# Minibinder design against a bacterial CinA C-terminal domain

The binder covered an exposed strand edge of a bacterial CinA C-terminal domain-containing protein, the loop after that strand, and one face of the neighboring helix. All structures and binding outcomes here came from computation, not measurement.

Target sequence: MSLAEKAYAAFLNAGKTLATAESCTGGLLSSALTKLPGVSDIYLGGVVAYSNLAKERLLGVSPDTIKEKGAVSEEVAAQLATGVREKLSADVGVGITGIAGPSGGTDEKPVGLVYAGFTDGKQHIVREYRFEGTREEIRQATVDAVLTELAQLAKG

Starting binder, 67 residues: GRRRPATVLLPPIYDADGELVAPAVIVEQTVAEDDPDEPLTPRVRVRVRRTRDGKTTTYESEGEVLN

Predicted complex (target, then binder):
């Protein structure tokens, strides 16, 4: 089974729904899920919040948080997850923000830095990944890691 | 330095009670091979920050090359 199929099966078995917010992955997570026939049973939809303005307007990310912590931060990832979960009334929300490169990194926030936030309303989890490789390798590794975590999170 | 594709394992993370905090993840990465006499060590890693019942716990792990 693919990682997307495993996540789908886990959510279906748990009777839980999912909403996704993506920045650096640009819709790759949503695409991996929507390739699956029947995924609408658990997948409510996703938002590609590619700009700071989109994060603020579509998902309620705090402009002050973006100003103080940057768009690539654990705080913004957590707000993306909470925001998309609330907007779509899902059981689980996930939010992704990061630096896929090849440019845009700094010493403190290098290319390959990705945050993924997850929430079910009771707990909040942020994963900070430090990936290497090309832009497409970083984006794909993020999708794979997120799908893997979603499958585990659905189980409870 | 040289760069080559590698299959990298982010190992599972367990808490002190033996419960799974983060599952294992396998990713494909192009990694640096700067010293041929040393084991290839990727710089891929993960940090997990979990907040539950007002308590925040942090966990870390580093990637392992499988090939």
């Amino acid at each position: 089974m693919s990682l997307a199929e495993k996540a789908y099966a886990a959510f279906l078995n748990a009777g839980k729904t999912l909403a996704t917010a993506e920045s650096c992955t640009g819709g790759l997570l949503s695409s991996a899920l929507t390739k699956l026939p029947g995924v609408s049973d658990i997948y409510l939809g996703g938002v590609v919040a590619y700009s700071n303005l989109a994060k603020e307007r579509l998902l309620g990310v705090s402009p002050d948080t973006i100003k103080e912590k940057g768009a690539v931060s654990e705080e913004v990832a957590a707000q993306l997850a909470t925001g998309v979960r609330e907007k779509l009334s899902a059981d689980v929300g996930v939010g992704i923000t990061g630096i896929a490169g090849p440019s845009g990194g700094t010493d403190e926030k290098p290319v390959g830095l990705v945050y993924a936030g997850f929430t079910d309303g009771k707990q909040h989890i942020v994963r900070e990944y430090r990936f290497e490789g090309t832009r497409e390798e970083i984006r794909q590794a993020t999708v794979d890691a997120v799908l893997t975590e979603l499958a585990q999170l659905a189980k409870g | 330095g040289r760069r080559r594709p590698a299959t990298v394992l982010l190992p599972p993370i367990y808490d002190a009670d033996g419960e799974l905090v983060a599952p294992a993840v396998i990713v494909e990465q192009t990694v640096a091979e700067d010293d041929p006499d040393e084991p290839l060590t990727p710089r891929v890693r993960v940090r997990v920050r979990r907040t539950r019942d007002g308590k925040t716990t942090t966990y870390e792990s580093e990637g392992e090359v499988l090939n």

The binder's third strand paired with the backbone of target H124, V126, E128 and R130. Its second strand and the preceding loop lay along the helix from target E137 to Q152. Each candidate carried replacements in the binder and was compared with the incumbent, the best design up to that point.

Candidate 1. A22->T + R43->I reduced predicted binding. Binder T22, in a loop, made new hydrogen bonds to target R127 and E149. Binder I43 still lay against target E132 but lacked the arginine's backbone hydrogen bond to it. The loss may have outweighed the gains, though neither replacement was tested alone.

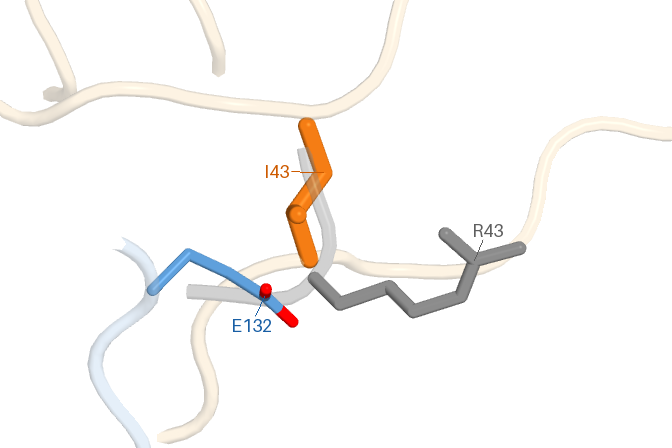
R43->I beside target E132, with the old side chain gray, the new one orange and target residues blue. Here and below, any dashes link polar atoms that lie close in one sampled model; some don't hold up in repeat predictions, and the text doesn't count them.

Candidate 2. P23->Y + A32->Y was strongly disfavored by the calculation, and the binder could not be placed reliably. Its loop residue P23 had rested on target T148, E149 and Q152, while A32, in the second strand, had only grazed target E132. Either bulky ring may have been hard to accommodate.

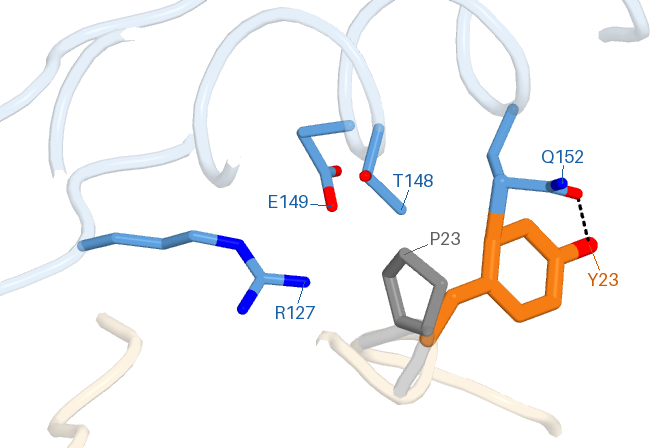
P23->Y with target R127, T148, E149 and Q152.

Candidate 3. R45->Y + R50->H was inferior by the score. In the binder's third strand, Y45 kept the pairing with target R130 while removing a nearby like charge, and H50 added a hydrogen bond to target Q123. Neither apparent benefit paid off, perhaps because binder T30 lost its backbone hydrogen bond to target E137 and V46 lost contact with target R127.

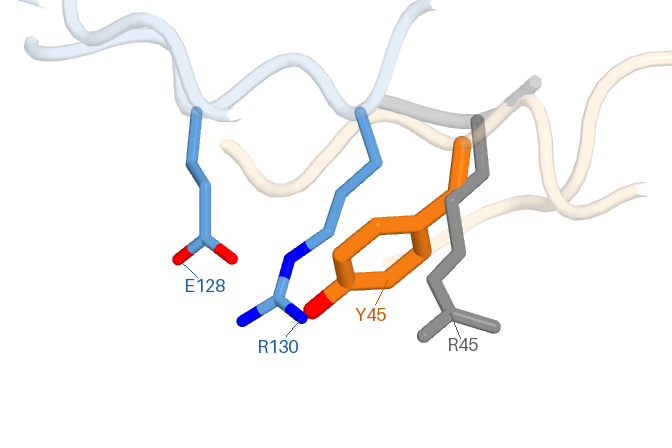
R45->Y with target E128 and R130.

Candidate 4. L20->W + V25->A + R49->E was predicted to destabilize the complex greatly, and no dependable pose emerged. Binder L20 had touched target Q152, V25 had covered target A145 and T148, and R49 had formed a salt bridge with target E74. Charge reversal, a smaller side chain against the helix and a bulkier loop were all plausible causes.

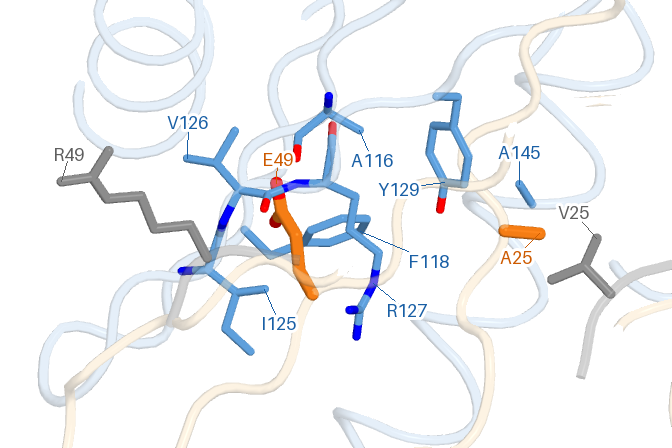
R49->E and V25->A laid onto the earlier design's pose, with target residues including I125, V126, R127 and A145.

Candidate 5. P23->M left predicted binding essentially unchanged. The methionine retained target T148 and Q152 but not E149, and binder V25 picked up target D144. A flexible nonpolar side chain could apparently stand in for proline, although the incumbent was kept.

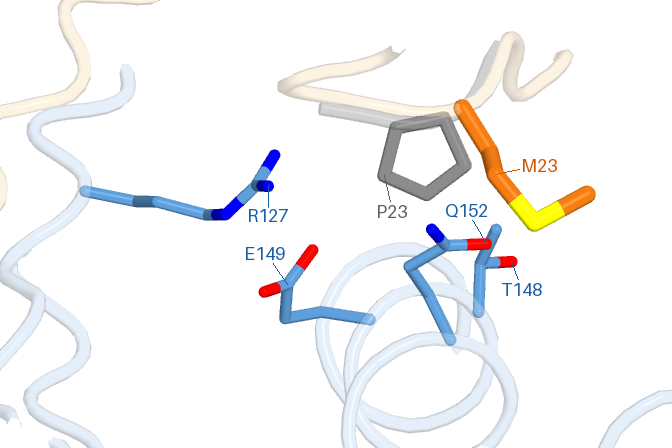
P23->M with target R127, T148, E149 and Q152.

Candidate 6. With L20->I + R43->V, predicted binding fell and the pose became uncertain. Both replacements put beta-branched side chains into binder loops, where the originals had met target Q152 and E132. As in candidate 1, a positive charge near target E132 was removed, a possible shared cause.

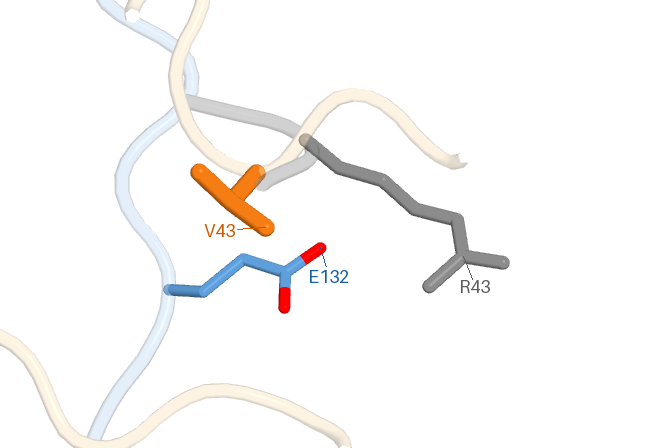
R43->V beside target E132.

Candidate 7. V46->L was strongly favored by the calculation and became the incumbent. Like the valine, this third-strand leucine sat against target R127 and Y129. Its extra reach probably fitted the arginine's aliphatic stem and the tyrosine ring more snugly. Binder Q29 also gained a hydrogen bond to the backbone of target E137, and the backbone of binder A32 gained one to target E132.

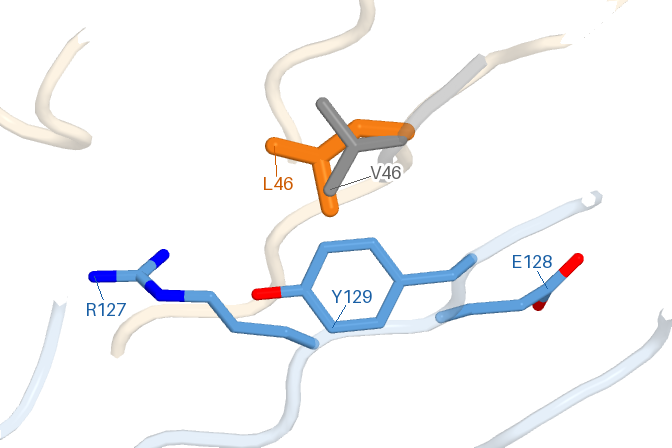
V46->L with target R127, E128 and Y129.

Candidate 8. R45->M + L46->F sharply reduced predicted binding. Binder M45 preserved the backbone pairing with target R130 but no longer packed against it, and F46 touched target Y129 without R127. Binder V44 also lost target F131. The rigid ring may have fitted less well than leucine, but its effect could not be separated from the methionine's.

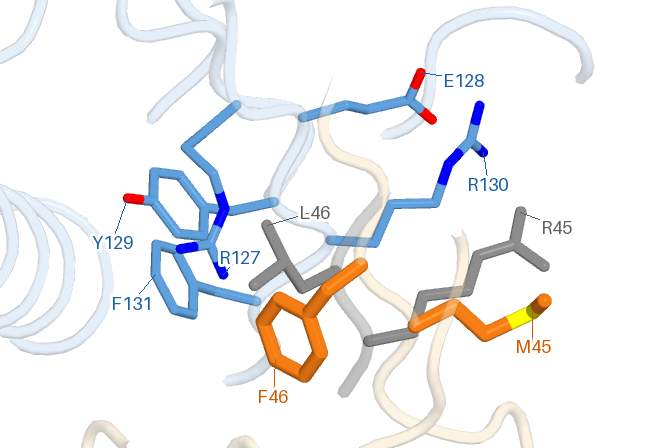
R45->M and L46->F with target R127, Y129, R130 and F131.

Candidate 9. I26->V + E28->K + A32->P was superior by the score, and all three second-strand replacements were carried forward. Binder P32 traded alanine's backbone hydrogen bond to target E132 for packing against it, while binder V44 gained both kinds of contact with that glutamate. Binder position 26 stayed off the interface, and position 28 only brushed target E137. Lysine may have suited that acidic neighborhood better than glutamate, though no salt bridge appeared and no replacement was isolated.

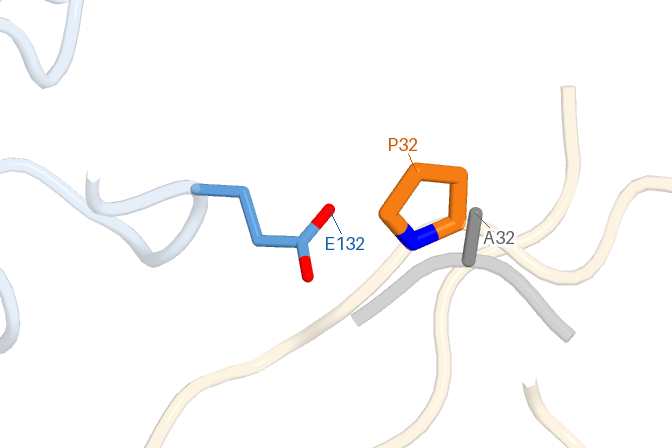
A32->P beside target E132.

Candidate 10. P42->V + T57->E improved predicted binding, making this the incumbent. Binder loop position 42 had only marginal contact with target E132 before and after, and position 57, in the fourth strand, had no persistent target contact. Binder R43 gained packing against target E132 while V27 lost target F131. These shifts did not clearly explain the improvement.

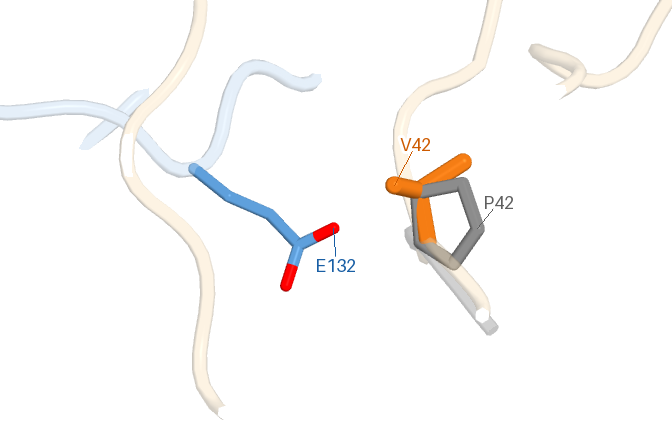
P42->V beside target E132.

Candidate 11. L10->V + V44->I was heavily disfavored by the calculation. Shortening binder residue 10, in the first strand, removed its contact with target Y129. Binder I44 kept target F131 but lost the backbone hydrogen bond to E132. Binder R3 and Q29 also lost hydrogen bonds to the backbone of target E132 and G133, respectively, suggesting a looser hold on that loop.

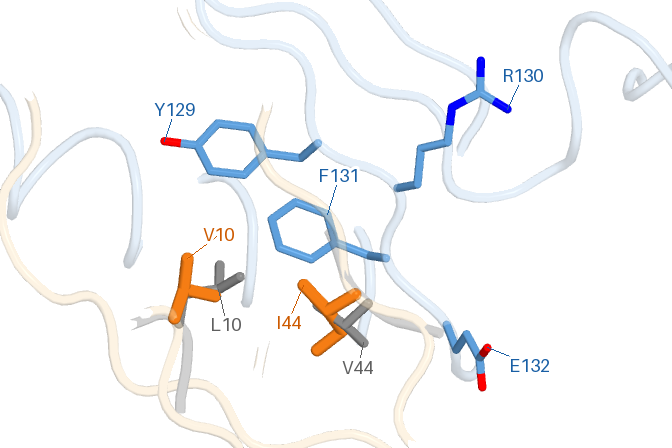
V44->I and L10->V with target Y129, R130, F131 and E132.

Candidate 12. L10->F + R45->K + L46->Q proved far inferior by the score. Binder F10 reached target F131 as well as Y129, and K45 kept the arginine's contacts with target R130. Binder Q46 hydrogen-bonded to target R127 instead of packing against it. Binder R3 swapped its bond to the backbone of target E132 for a salt bridge, and Q29 let go of target G133. The new polar contacts seemingly could not make up for those lost.

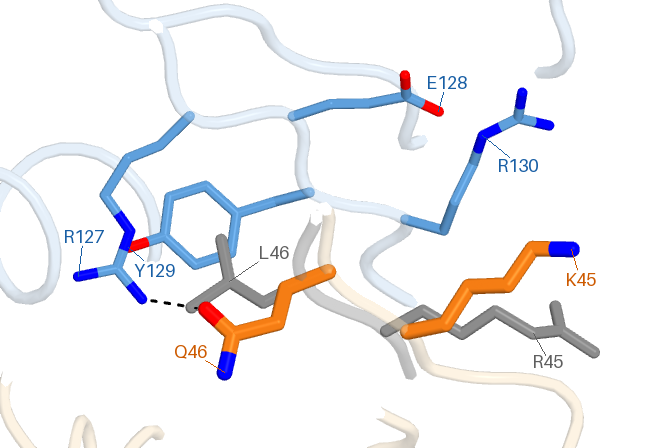
R45->K and L46->Q with target R127, E128, Y129 and R130.

Candidate 13. V31->Y + T51->Y was predicted to destabilize the complex severely. Binder Y31, in the second strand, still met target E132, and Y51 added packing on target H124 to its strand pairing. However, binder R3 and Q29 lost their bonds to the backbone of target E132 and G133. Extra bulk may have disturbed the fit at this loop.

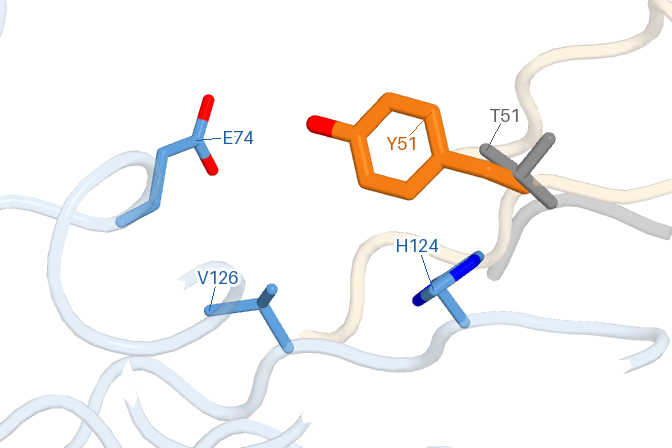
T51->Y with target E74, H124 and V126.

Candidate 14. R3->H + Q29->N lowered predicted binding by a wide margin. Binder R3, in the first strand, had bonded to the backbone of target E132, whereas H3 made no lasting contact. Binder Q29 had bonded to the backbone of target E132, G133 and E137 and lain against F131, but N29 reached only E132. Both new side chains were probably too short to preserve the network.

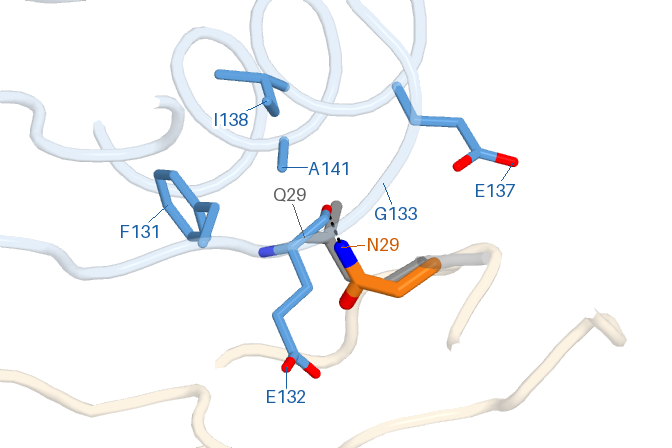
Q29->N with target residues including F131, E132, G133 and E137.

Candidate 15. The calculation strongly disfavored P23->K and gave no reliable pose. Binder P23 had been seated on target T148 and Q152. Since methionine had been tolerated here in an earlier design, lysine's charge was a likelier problem than the loss of the proline ring.

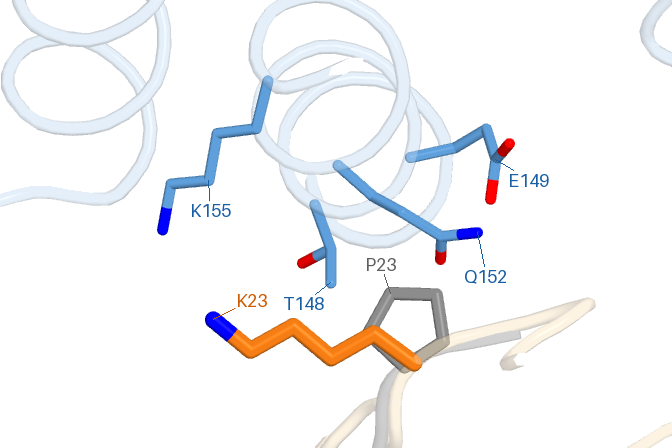
P23->K with target T148, E149, Q152 and K155.

Candidate 16. V26->L + L46->Q reduced predicted binding. Binder L26 came just within reach of target D144. Binder Q46 again stayed on target Y129 and exchanged packing on R127 for a hydrogen bond, while binder Q29 lost its bond to the backbone of target E137. Together with candidate 12, this suggested that position 46 was better left nonpolar, although glutamine was never tested alone.

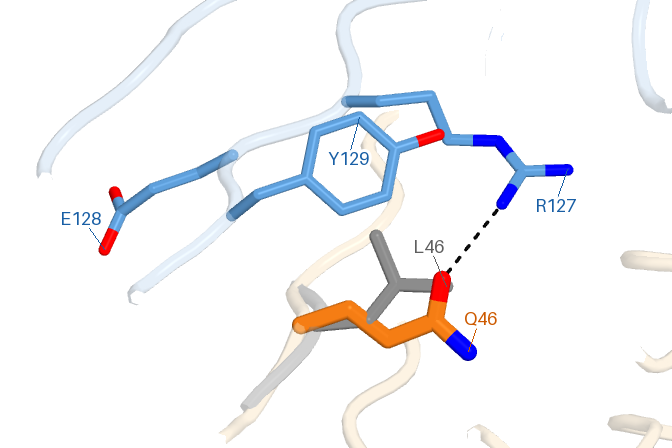
L46->Q with target R127, E128 and Y129.

Candidate 17. V48->I made no appreciable difference to predicted binding, so the incumbent stood. Both third-strand side chains rested on target R127, and binder V44 lost its backbone hydrogen bond to target E132. The added carbon was apparently accommodated without finding a new partner.

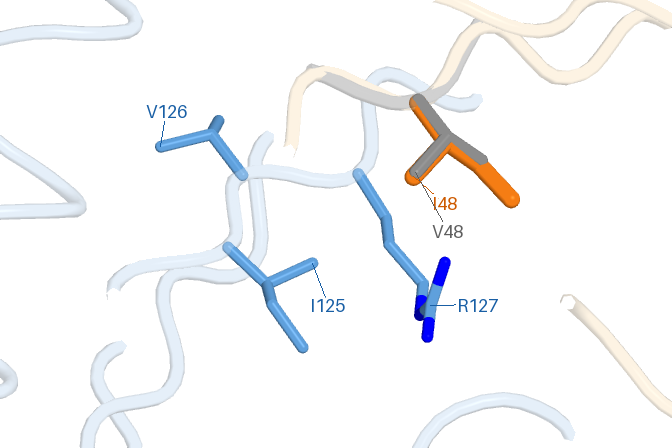
V48->I with target I125, V126 and R127.

Candidate 18. After T30->V, predicted binding dropped steeply. Binder T30, in the second strand, had hydrogen-bonded to target E137 through both side chain and backbone, whereas valine merely lay against it. Binder R3 and Q29 also lost bonds to the target loop. Because threonine and valine are similar in shape, the hydroxyl was probably the critical feature.

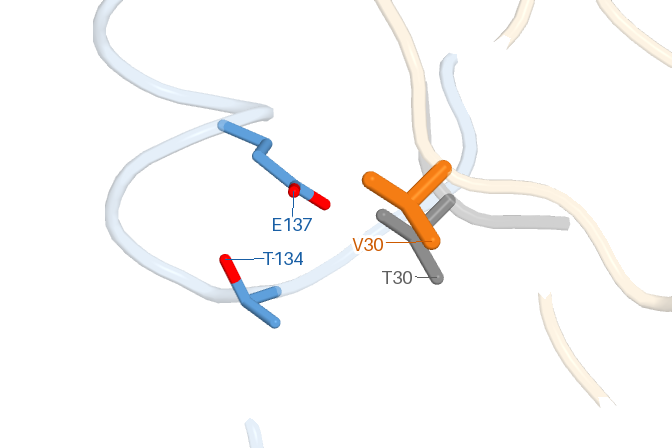
T30->V with target T134 and E137.

The best design was candidate 10, which combined I26->V + E28->K + A32->P + P42->V + V46->L + T57->E. It had a confidently modelled interface and was far superior to the start by the score.

Final binder: GRRRPATVLLPPIYDADGELVAPAVVVKQTVPEDDPDEPLTVRVRLRVRRTRDGKTETYESEGEVLN

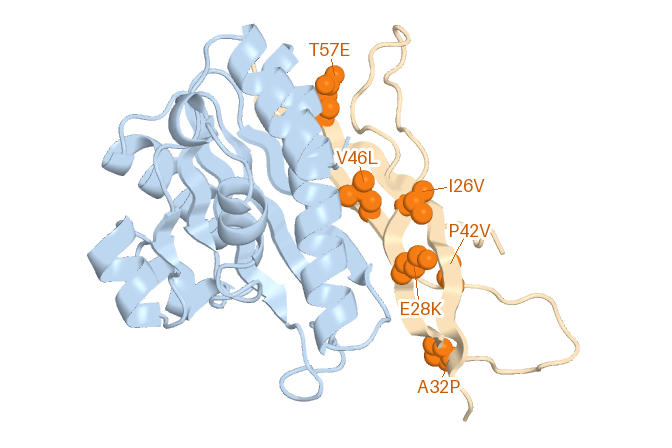
The final complex, with the target pale blue, the binder pale orange and side chains that differ from the start as orange spheres.

The predictions favored a binder that paired its backbone with the target's H124–R130 strand edge and placed nonpolar side chains alongside. Leucine at binder position 46, against target R127 and Y129, gave the clearest gain. The preferred design also kept binder L10 on target Y129, V44 on F131, and V25 and V27 on the helix, with R49 opposite target E74. Valine or isoleucine served at binder position 48, and proline or methionine at 23.

Around target E132, G133 and E137, the calculation favored hydrogen bonding, with a hydroxyl at binder position 30 and, on less direct evidence, the long side chains of R3, Q29 and R43. The clearest replacements to avoid were lysine at 23 and valine at 30. Glutamine or phenylalanine at 46, shorter residues at 3, 10 or 29, and added aromatic bulk were also disfavored, but were only tested in combinations.